Side-chain substitutions in a nanobody designed against TonB

The target is protein TonB from Gammaproteobacteria, or possibly one domain of it: MAQRVSPAQEPRVDRAVGRERYLARLLRLIERQKSYPGAARRRNLEGRVEVSFTISCSGAVTDLQVAGGHGMLRKSARRAVQRALPLPAPPSGVKCPTRVRYRMLFELH

The starting binder is a nanobody, numbered sequentially rather than by an antibody scheme: QVQLVESGGGLVQTGGSLRLSCAASGRTRRINAMGWFRQAPGKEREFVSSINWNLDSTFYANSVKGRFTISRDNAKNTVYLQMNSLKAEDTAVYYCAALTSIGLILYSPSTVSYWGQGTQVTVSS

Computed backbone of the complex, before any changes:
């Protein structure tokens, strides 16, 4: 039984845009869980932390890696991802599983 | 407050090349993506290319894919658009754009946080 889906109905630009929008949504959800460690704030520690993980077709996160920056910032970044679970599953048209790479900024006022 | 200044536009023959630059100044650390839009006379402003350094992605409109290359110089808060194999239909004012919102993408003019003033590119035969 064939579905009534035609490849010609979804241009490649729309699929790439869909993936980028999905990834941006994930970043917003993770950023909502970010907290600045008190010790890092007292020491004026700032910087970017590289976060990467694989997200499955069900939205499950595996192989979470956090690199760069100070260790306190890395621990905060890892916790933010963990607190954001469960993440939404990739929508139709987004290849899954897929690797997400994200640079998380920690800056003080 | 972010200011974007474009340069590198000009007149070039069909098949030629130009390199556009966009320097960002001000509160630039919150910028998630920068890119280029263009507007030909009588047309709507359209997406050309973007680079997102939070997601490590680059993106191109189909009409320029393979001919244009976007790149970034982190040390200078500057993005470049290398335009090769230029065609008459590439004639337009090119605008630099920046995005500071997490959760959005730099693809539609409506999501742009800051615009440059534009630089004219004219491709003649």
């Amino acid at each position: 039984m064939a579905q009534r889906v035609s490849p010609a109905q979804e241009p490649r630009v729309d699929r790439a845009v869909g993936r980028e929008r999905y990834l941006a949504r994930l970043l917003r959800l993770i950023e909502r869980q970010k907290s600045y460690p008190g010790a890092a704030r007292r020491r004026n520690l700032e910087g970017r932390v590289e976060v990467s993980f694989t997200i499955s077709c069900s939205g499950a996160v595996t192989d979470l890696q956090v690199a760069g920056g100070h260790g306190m910032l890395r621990k905060s970044a890892r916790r933010a991802v963990q607190r954001a679970l469960p993440l939404p599953a990739p929508p139709s048209g987004v290849k899954c599983p897929t690797r997400v790479r994200y640079r998380m900024l920690f800056e003080l006022h | 407050q972010v200011q974007l200044v474009e340069s590198g536009g000009g007149l070039v023959q069909t098949g030629g090349s130009l390199r556009l630059s966009c320097a960002a100044s001000g509160r630039t650390r919150r910028i998630n993506a920068m890119g280029w839009f263009r507007q030909a006379p009588g047309k709507e402003r359209e997406f050309v290319s973007s680079i997102n350094w939070n997601l490590d992605s680059t993106f191109y409109a189909n009409s320029v894919k393979g001919r244009f290359t976007i790149s970034r110089d982190n040390a200078k808060n500057t993005v470049y658009l290398q335009m090769n194999s230029l065609k008459a239909e590439d004639t337009a004012v090119y605008y630099c754009a920046a995005l500071t919102s997490i959760g959005l993408i730099l693809y539609s003019p409506s999501t742009v946080s800051y615009w440059g003033q534009g630089t004219q590119v004219t491709v003649s035969s």

All structures and effects on binding described here are computed, and only experiment could confirm them.

The first variant carries R30L in CDR1, where the binder's Arg30 lies against target Glu107 and forms a salt bridge with it. The model predicts essentially no change in binding. Leu30 finds no lasting partner, and the hydrogen bonds from binder Arg29 and Asn54 to target Arg48 disappear. These polar contacts seem dispensable, perhaps because Arg29 also pairs with Glu107. The starting sequence remains the working design.

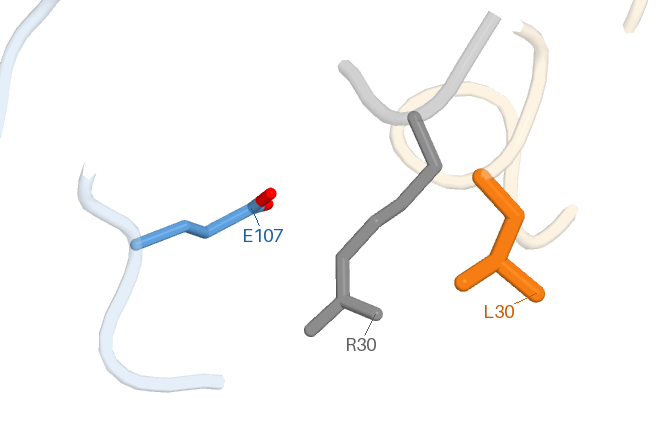
R30L beside target Glu107, with the old side chain gray, the new one orange and target residues blue. Dashes in these pictures mark polar contacts in a single prediction; the text follows the consensus of the predictions, so the two can differ.

W53F/T100V/I105A alters CDR2 and CDR3 together. The binder's Trp53 makes a backbone hydrogen bond to target Arg103, Thr100 has no stable contact, and Ile105 rests on Glu20 and Arg21 in a target helix. This variant ranks worse and is dropped. Phe53 keeps the backbone bond and Val100 stays uninvolved, while Ala105 only grazes the helix. Reduced packing could be responsible, but the three effects cannot be separated.

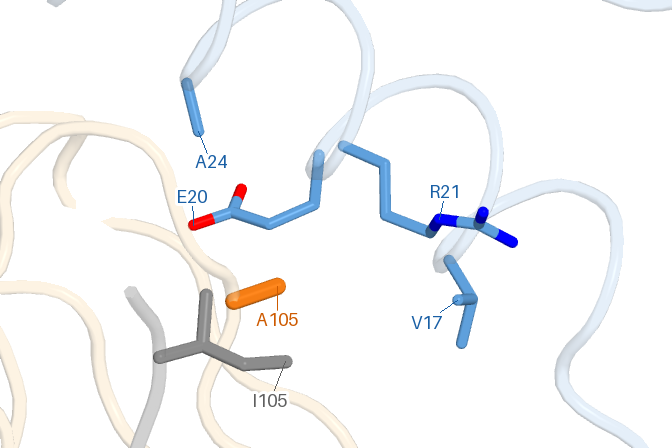
I105A with target Val17, Glu20, Arg21 and Ala24.

I105N changes only the isoleucine that sits on target Glu20 and Arg21. It is predicted to impair binding severely, and the model no longer places the nanobody with confidence. Asparagine is close to isoleucine in size, so polarity is the likelier cause: an amide may be a poor match for the nonpolar stems of these charged side chains. Ile105 is retained.

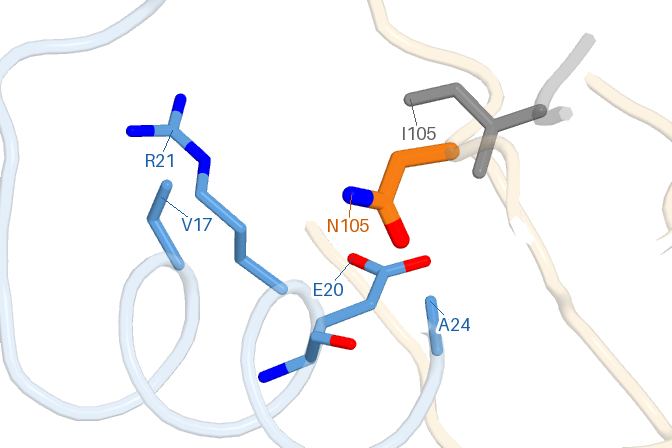
I105N with target Val17, Glu20, Arg21 and Ala24.

In N54D/L55W/I105M, the Ile105 contact changes along with two CDR2 residues. Binder Asn54 hydrogen-bonds to target Arg48 and, backbone to backbone, to Arg103 in a strand, while Leu55 nestles against Glu20, Leu23 and Leu27. The combination is computed to be strongly unfavorable and is discarded. No reliable complex emerges. Tryptophan may be too bulky for the leucine's site, although either of the other substitutions could be responsible.

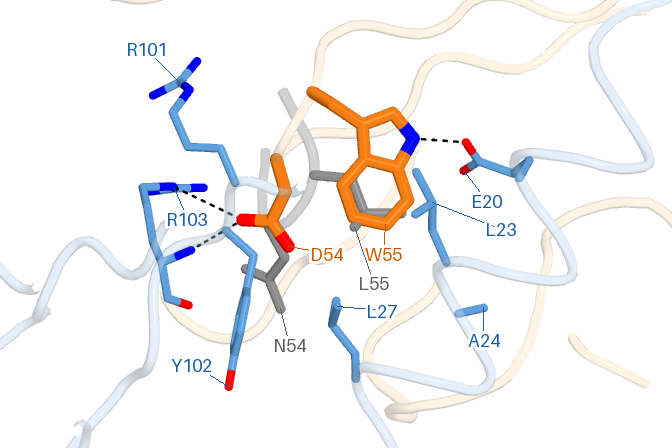
L55W and N54D among target Glu20, Leu23, Leu27, Tyr102 and Arg103.

R29K replaces a CDR1 arginine that forms salt bridges with target Glu46 and Glu107 and a backbone hydrogen bond to Arg48. The variant ranks about level with the working design, which is kept. Lys29 preserves the Glu46 and Arg48 interactions and touches Glu107 without a salt bridge, while binder Arg30 loses its packing there. Either positive side chain apparently suits this acidic spot.

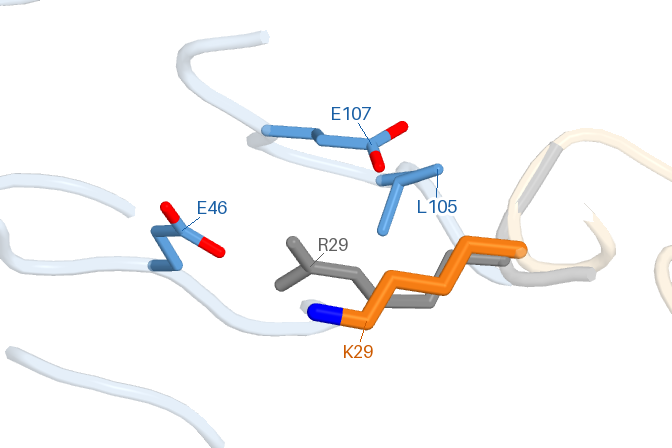
R29K near target Glu46, Leu105 and Glu107.

I105L exchanges the isoleucine on target Glu20 and Arg21 for its isomer. The substitution is expected to hurt binding and is not adopted. Leu105 keeps both contacts and also reaches Ala24, but binder Ile102 loses its packing against target Arg28, and Asn54 its bond to Arg48. The different branching may shift how the loops sit, suggesting that shape matters here as well as hydrophobicity.

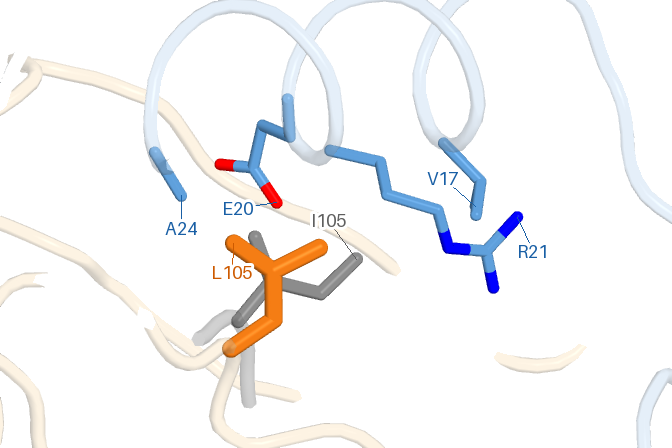
I105L with target Val17, Glu20, Arg21 and Ala24.

I105A/Y107F/T111D lies entirely in CDR3. Beforehand, Ile105 covers target Glu20 and Arg21, Tyr107 leans on Val17, and Thr111 has no persistent partner. The set is predicted to improve binding and becomes the working design. Ala105 now fits against Glu20 and Arg21, with a backbone hydrogen bond to the latter. Phe107 spreads across Val17, Glu20 and Arg21, and Asp111 forms a salt bridge with Arg21. In CDR1, Arg30 releases target Glu107 and Arg29 loses its bond to Arg48. A closer, charge-matched fit on the helix plausibly outweighs those losses. No single substitution can take the credit, particularly as I105A also belonged to a variant that ranked worse.

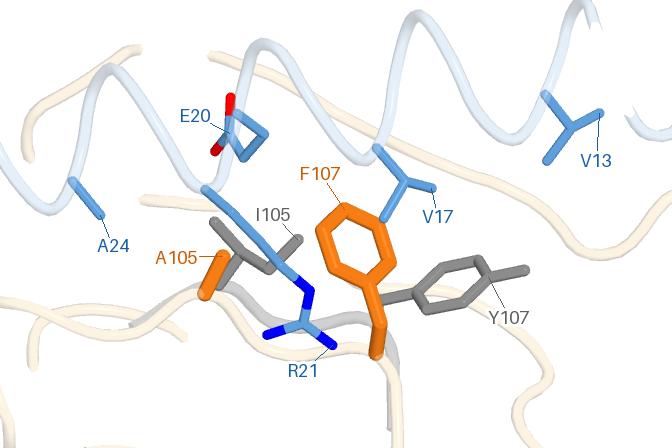
I105A and Y107F with target Val13, Val17, Glu20, Arg21 and Ala24.

G103S adds a side chain to a CDR3 glycine that only brushes target Ala24, Arg25 and Arg28. By the model, this variant is less likely to bind, so glycine stays. Ser103 contacts Arg28 and makes a backbone hydrogen bond to it, and the lost CDR1 contacts return. However, binder Asn54 loses its backbone pairing with target Arg103, Leu55 leaves Leu27, and Ile102 leaves Arg28. Even a small side chain may displace its neighbors at a cost greater than its own contacts repay.

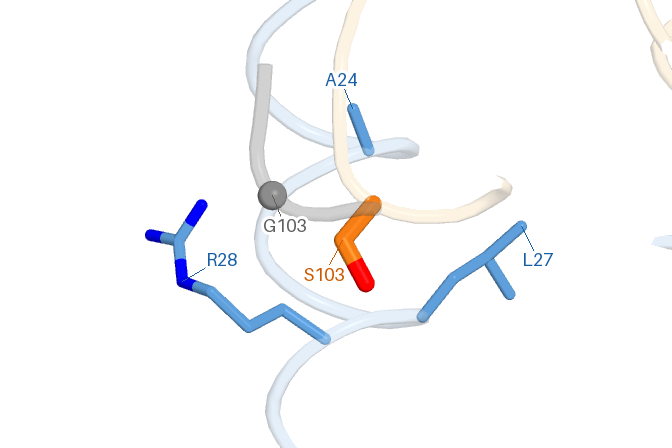
G103S beside target Ala24, Leu27 and Arg28.

G103R/L104V/F107V changes the same glycine, a leucine in slight contact with target Ala24, and the phenylalanine covering Val17, Glu20 and Arg21. It ranks far worse, yields no trustworthy binding geometry and is set aside. An arginine near target Arg25 and Arg28 could be crowded and repelled, and valine offers less surface than phenylalanine, but the individual contributions are unknown.

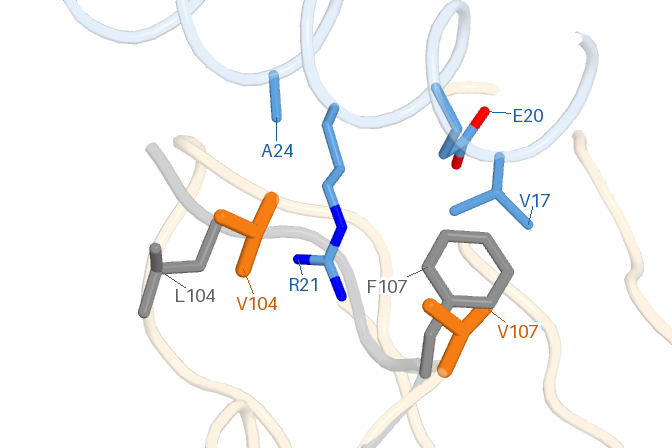
F107V and L104V, laid onto the earlier design's pose, with target Val17, Glu20, Arg21 and Ala24.

R29L removes the charge from the binder arginine that now lies against target Glu107 in a salt bridge. The change is computed to be unfavorable and is not kept. Leu29 makes only a backbone hydrogen bond to Arg48. Binder Arg30 takes up the Glu107 salt bridge, and Asn52 and Asn54 gain hydrogen bonds to target Glu20 and Arg48 respectively, but Ala105 loses its bond to Arg21. Since lysine was tolerated earlier, positive charge is probably what position 29 contributes.

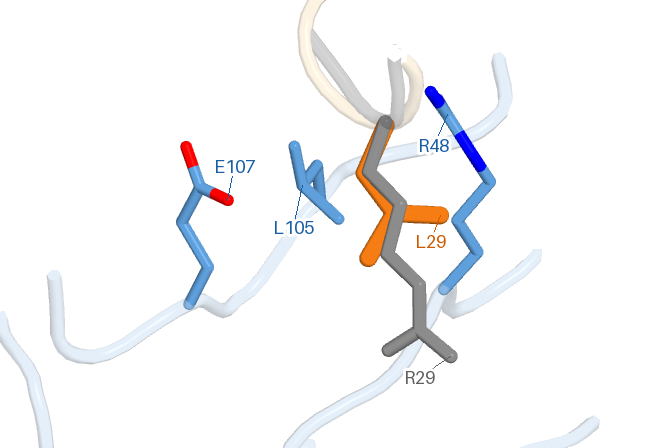
R29L near target Arg48, Leu105 and Glu107, with the old binder laid onto the new pose.

A105K puts lysine in place of the alanine that fits against target Glu20 and Arg21 and bonds to Arg21 through its backbone. It is expected to hurt binding badly, and the model cannot settle on a complex. Although lysine might pair with Glu20, a long cation probably suits neither the available space nor the nearby target arginines. Ala105 remains.

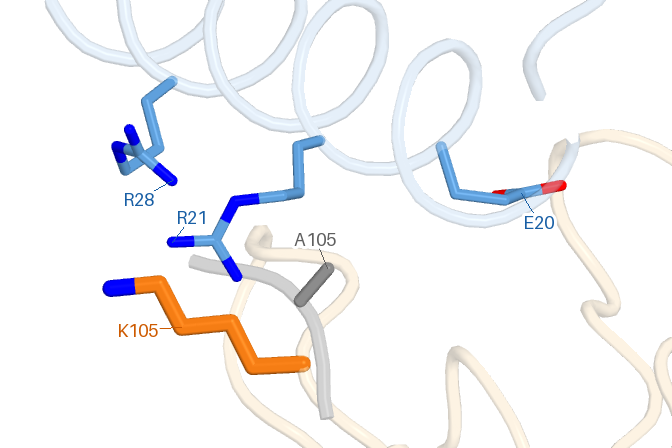
A105K with target Glu20, Arg21 and Arg28.

D56N/G103R/S108A affects a CDR2 aspartate salt-bridged to target Arg103, the glycine beside the helix, and a serine at the fringe of target Arg21. The variant is much less likely to bind, by the model, and is abandoned without a dependable pose. Both variants containing G103R fare this way, consistent with a need for glycine, though neutralizing Asp56 could also contribute.

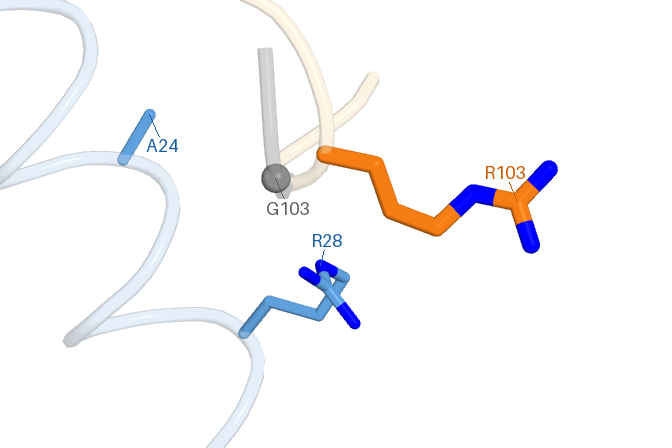
G103R beside target Ala24 and Arg28.

N54L/S101R/S113D replaces the asparagine whose backbone pairs with target Arg103, together with two CDR3 serines that lack stable contacts. This variant ranks better and is carried forward as the working design. Leu54 preserves the backbone pairing and adds packing against target Leu27, while binder Ile102 gains contact with Glu31. The binder's new Arg101 and Asp113 make no lasting contact with the target. Extra hydrophobic burial at Leu27 is the most visible explanation, but indirect effects of the charged residues cannot be excluded.

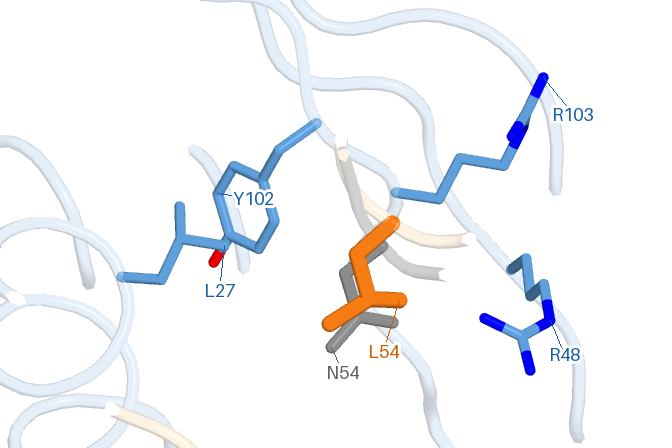
N54L among target Leu27, Arg48, Tyr102 and Arg103.

F107H substitutes a smaller, more polar ring for the phenylalanine spanning target Val17, Glu20 and Arg21. The model predicts that it impairs binding, and phenylalanine is retained. His107 still touches Val17 and hydrogen-bonds to Glu20, while binder Leu54 and Leu55 gain contacts with target Tyr102 and Ala24. However, Ala105 and Asp111 both lose their bonds to Arg21, and Leu54 loses its backbone pairing. The broader nonpolar ring may help hold Arg21 where its partners can reach it.

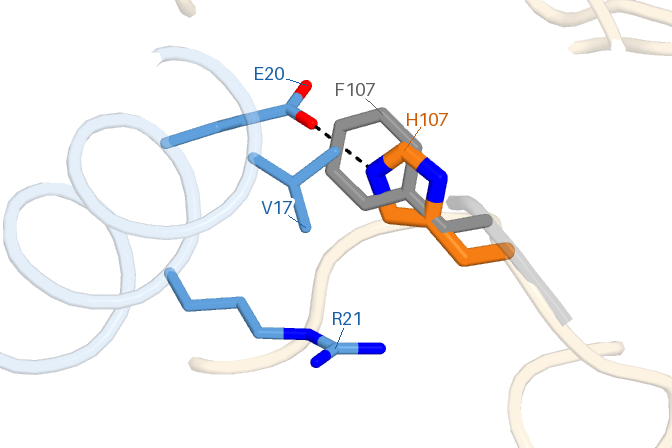
F107H with target Val17, Glu20 and Arg21.

W53F, made alone this time, changes the CDR2 tryptophan whose backbone bonds to target Arg103. It is computed to be favorable and joins the working design. Phe53 makes the same bond, so the contacts do not explain the gain. Its earlier appearance in a lower-ranked combination shows how little a group result can say about one member.

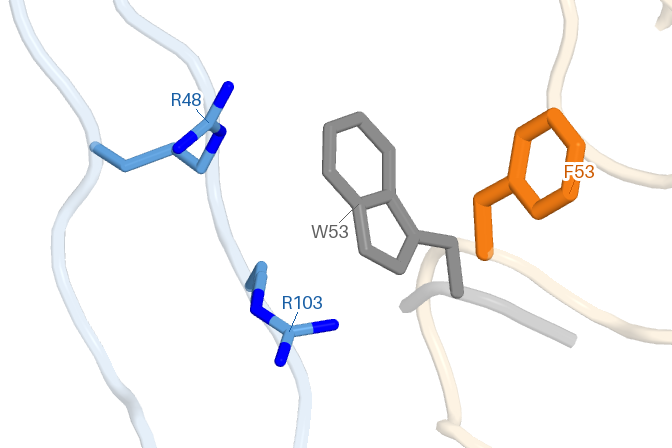
W53F near target Arg48 and Arg103.

S57R replaces a CDR2 serine that hydrogen-bonds to target Glu20. The variant ranks far worse, and Ser57 is kept. Arg57 does form a salt bridge with Glu20, but it also brings its positive charge close to target Arg19. That repulsion, perhaps together with the added bulk, appears to outweigh the new pairing.

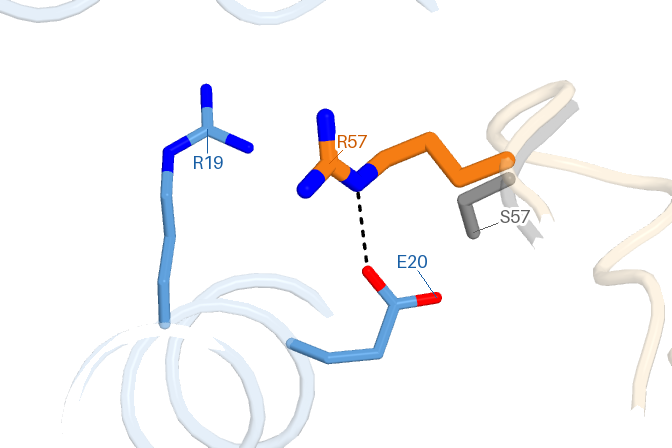
S57R beside target Arg19 and Glu20.

The best design overall carries W53F/N54L/S101R/I105A/Y107F/T111D/S113D. It ranks far better than the starting nanobody, and its interface is predicted with confidence.

Its sequence is: QVQLVESGGGLVQTGGSLRLSCAASGRTRRINAMGWFRQAPGKEREFVSSINFLLDSTFYANSVKGRFTISRDNAKNTVYLQMNSLKAEDTAVYYCAALTRIGLALFSPSDVDYWGQGTQVTVSS

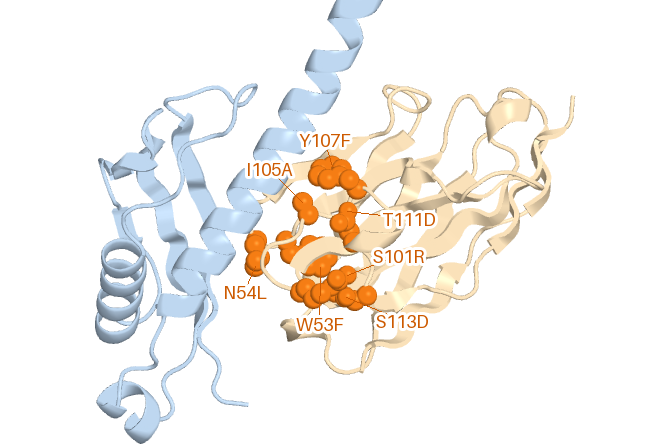
The final complex, with the target pale blue, the binder pale orange and side chains that differ from the start as orange spheres.

The predictions favor a binder that covers TonB's helical surface from Ala16 to Glu31 with closely fitting, mostly nonpolar side chains. Binder Leu54, Leu55 and Ile102 gather around target Leu27, Phe59 covers Ala16 and Glu20, and Phe107 spans Val17, Glu20 and Arg21. Position 105 is best served by a compact nonpolar residue, alanine in the company of Phe107 and Asp111, and position 103 by glycine. Position 53 favors phenylalanine over tryptophan.

The favored polar contacts match the target's local charge. Binder Asp111 pairs with target Arg21 and Asp56 with Arg103, which the backbone at positions 53 and 54 also engages. Neutral Asn52 and Ser57 hydrogen-bond to Glu20, and a positive residue at position 29 faces Glu107, whereas Arg30 appears optional. The model argues against long positive side chains at binder positions 57, 105 and probably 103, all near target arginines. It also disfavors asparagine or leucine at 105, histidine at 107, and new local contacts that come at the expense of helix packing or the backbone pairing with target Arg103.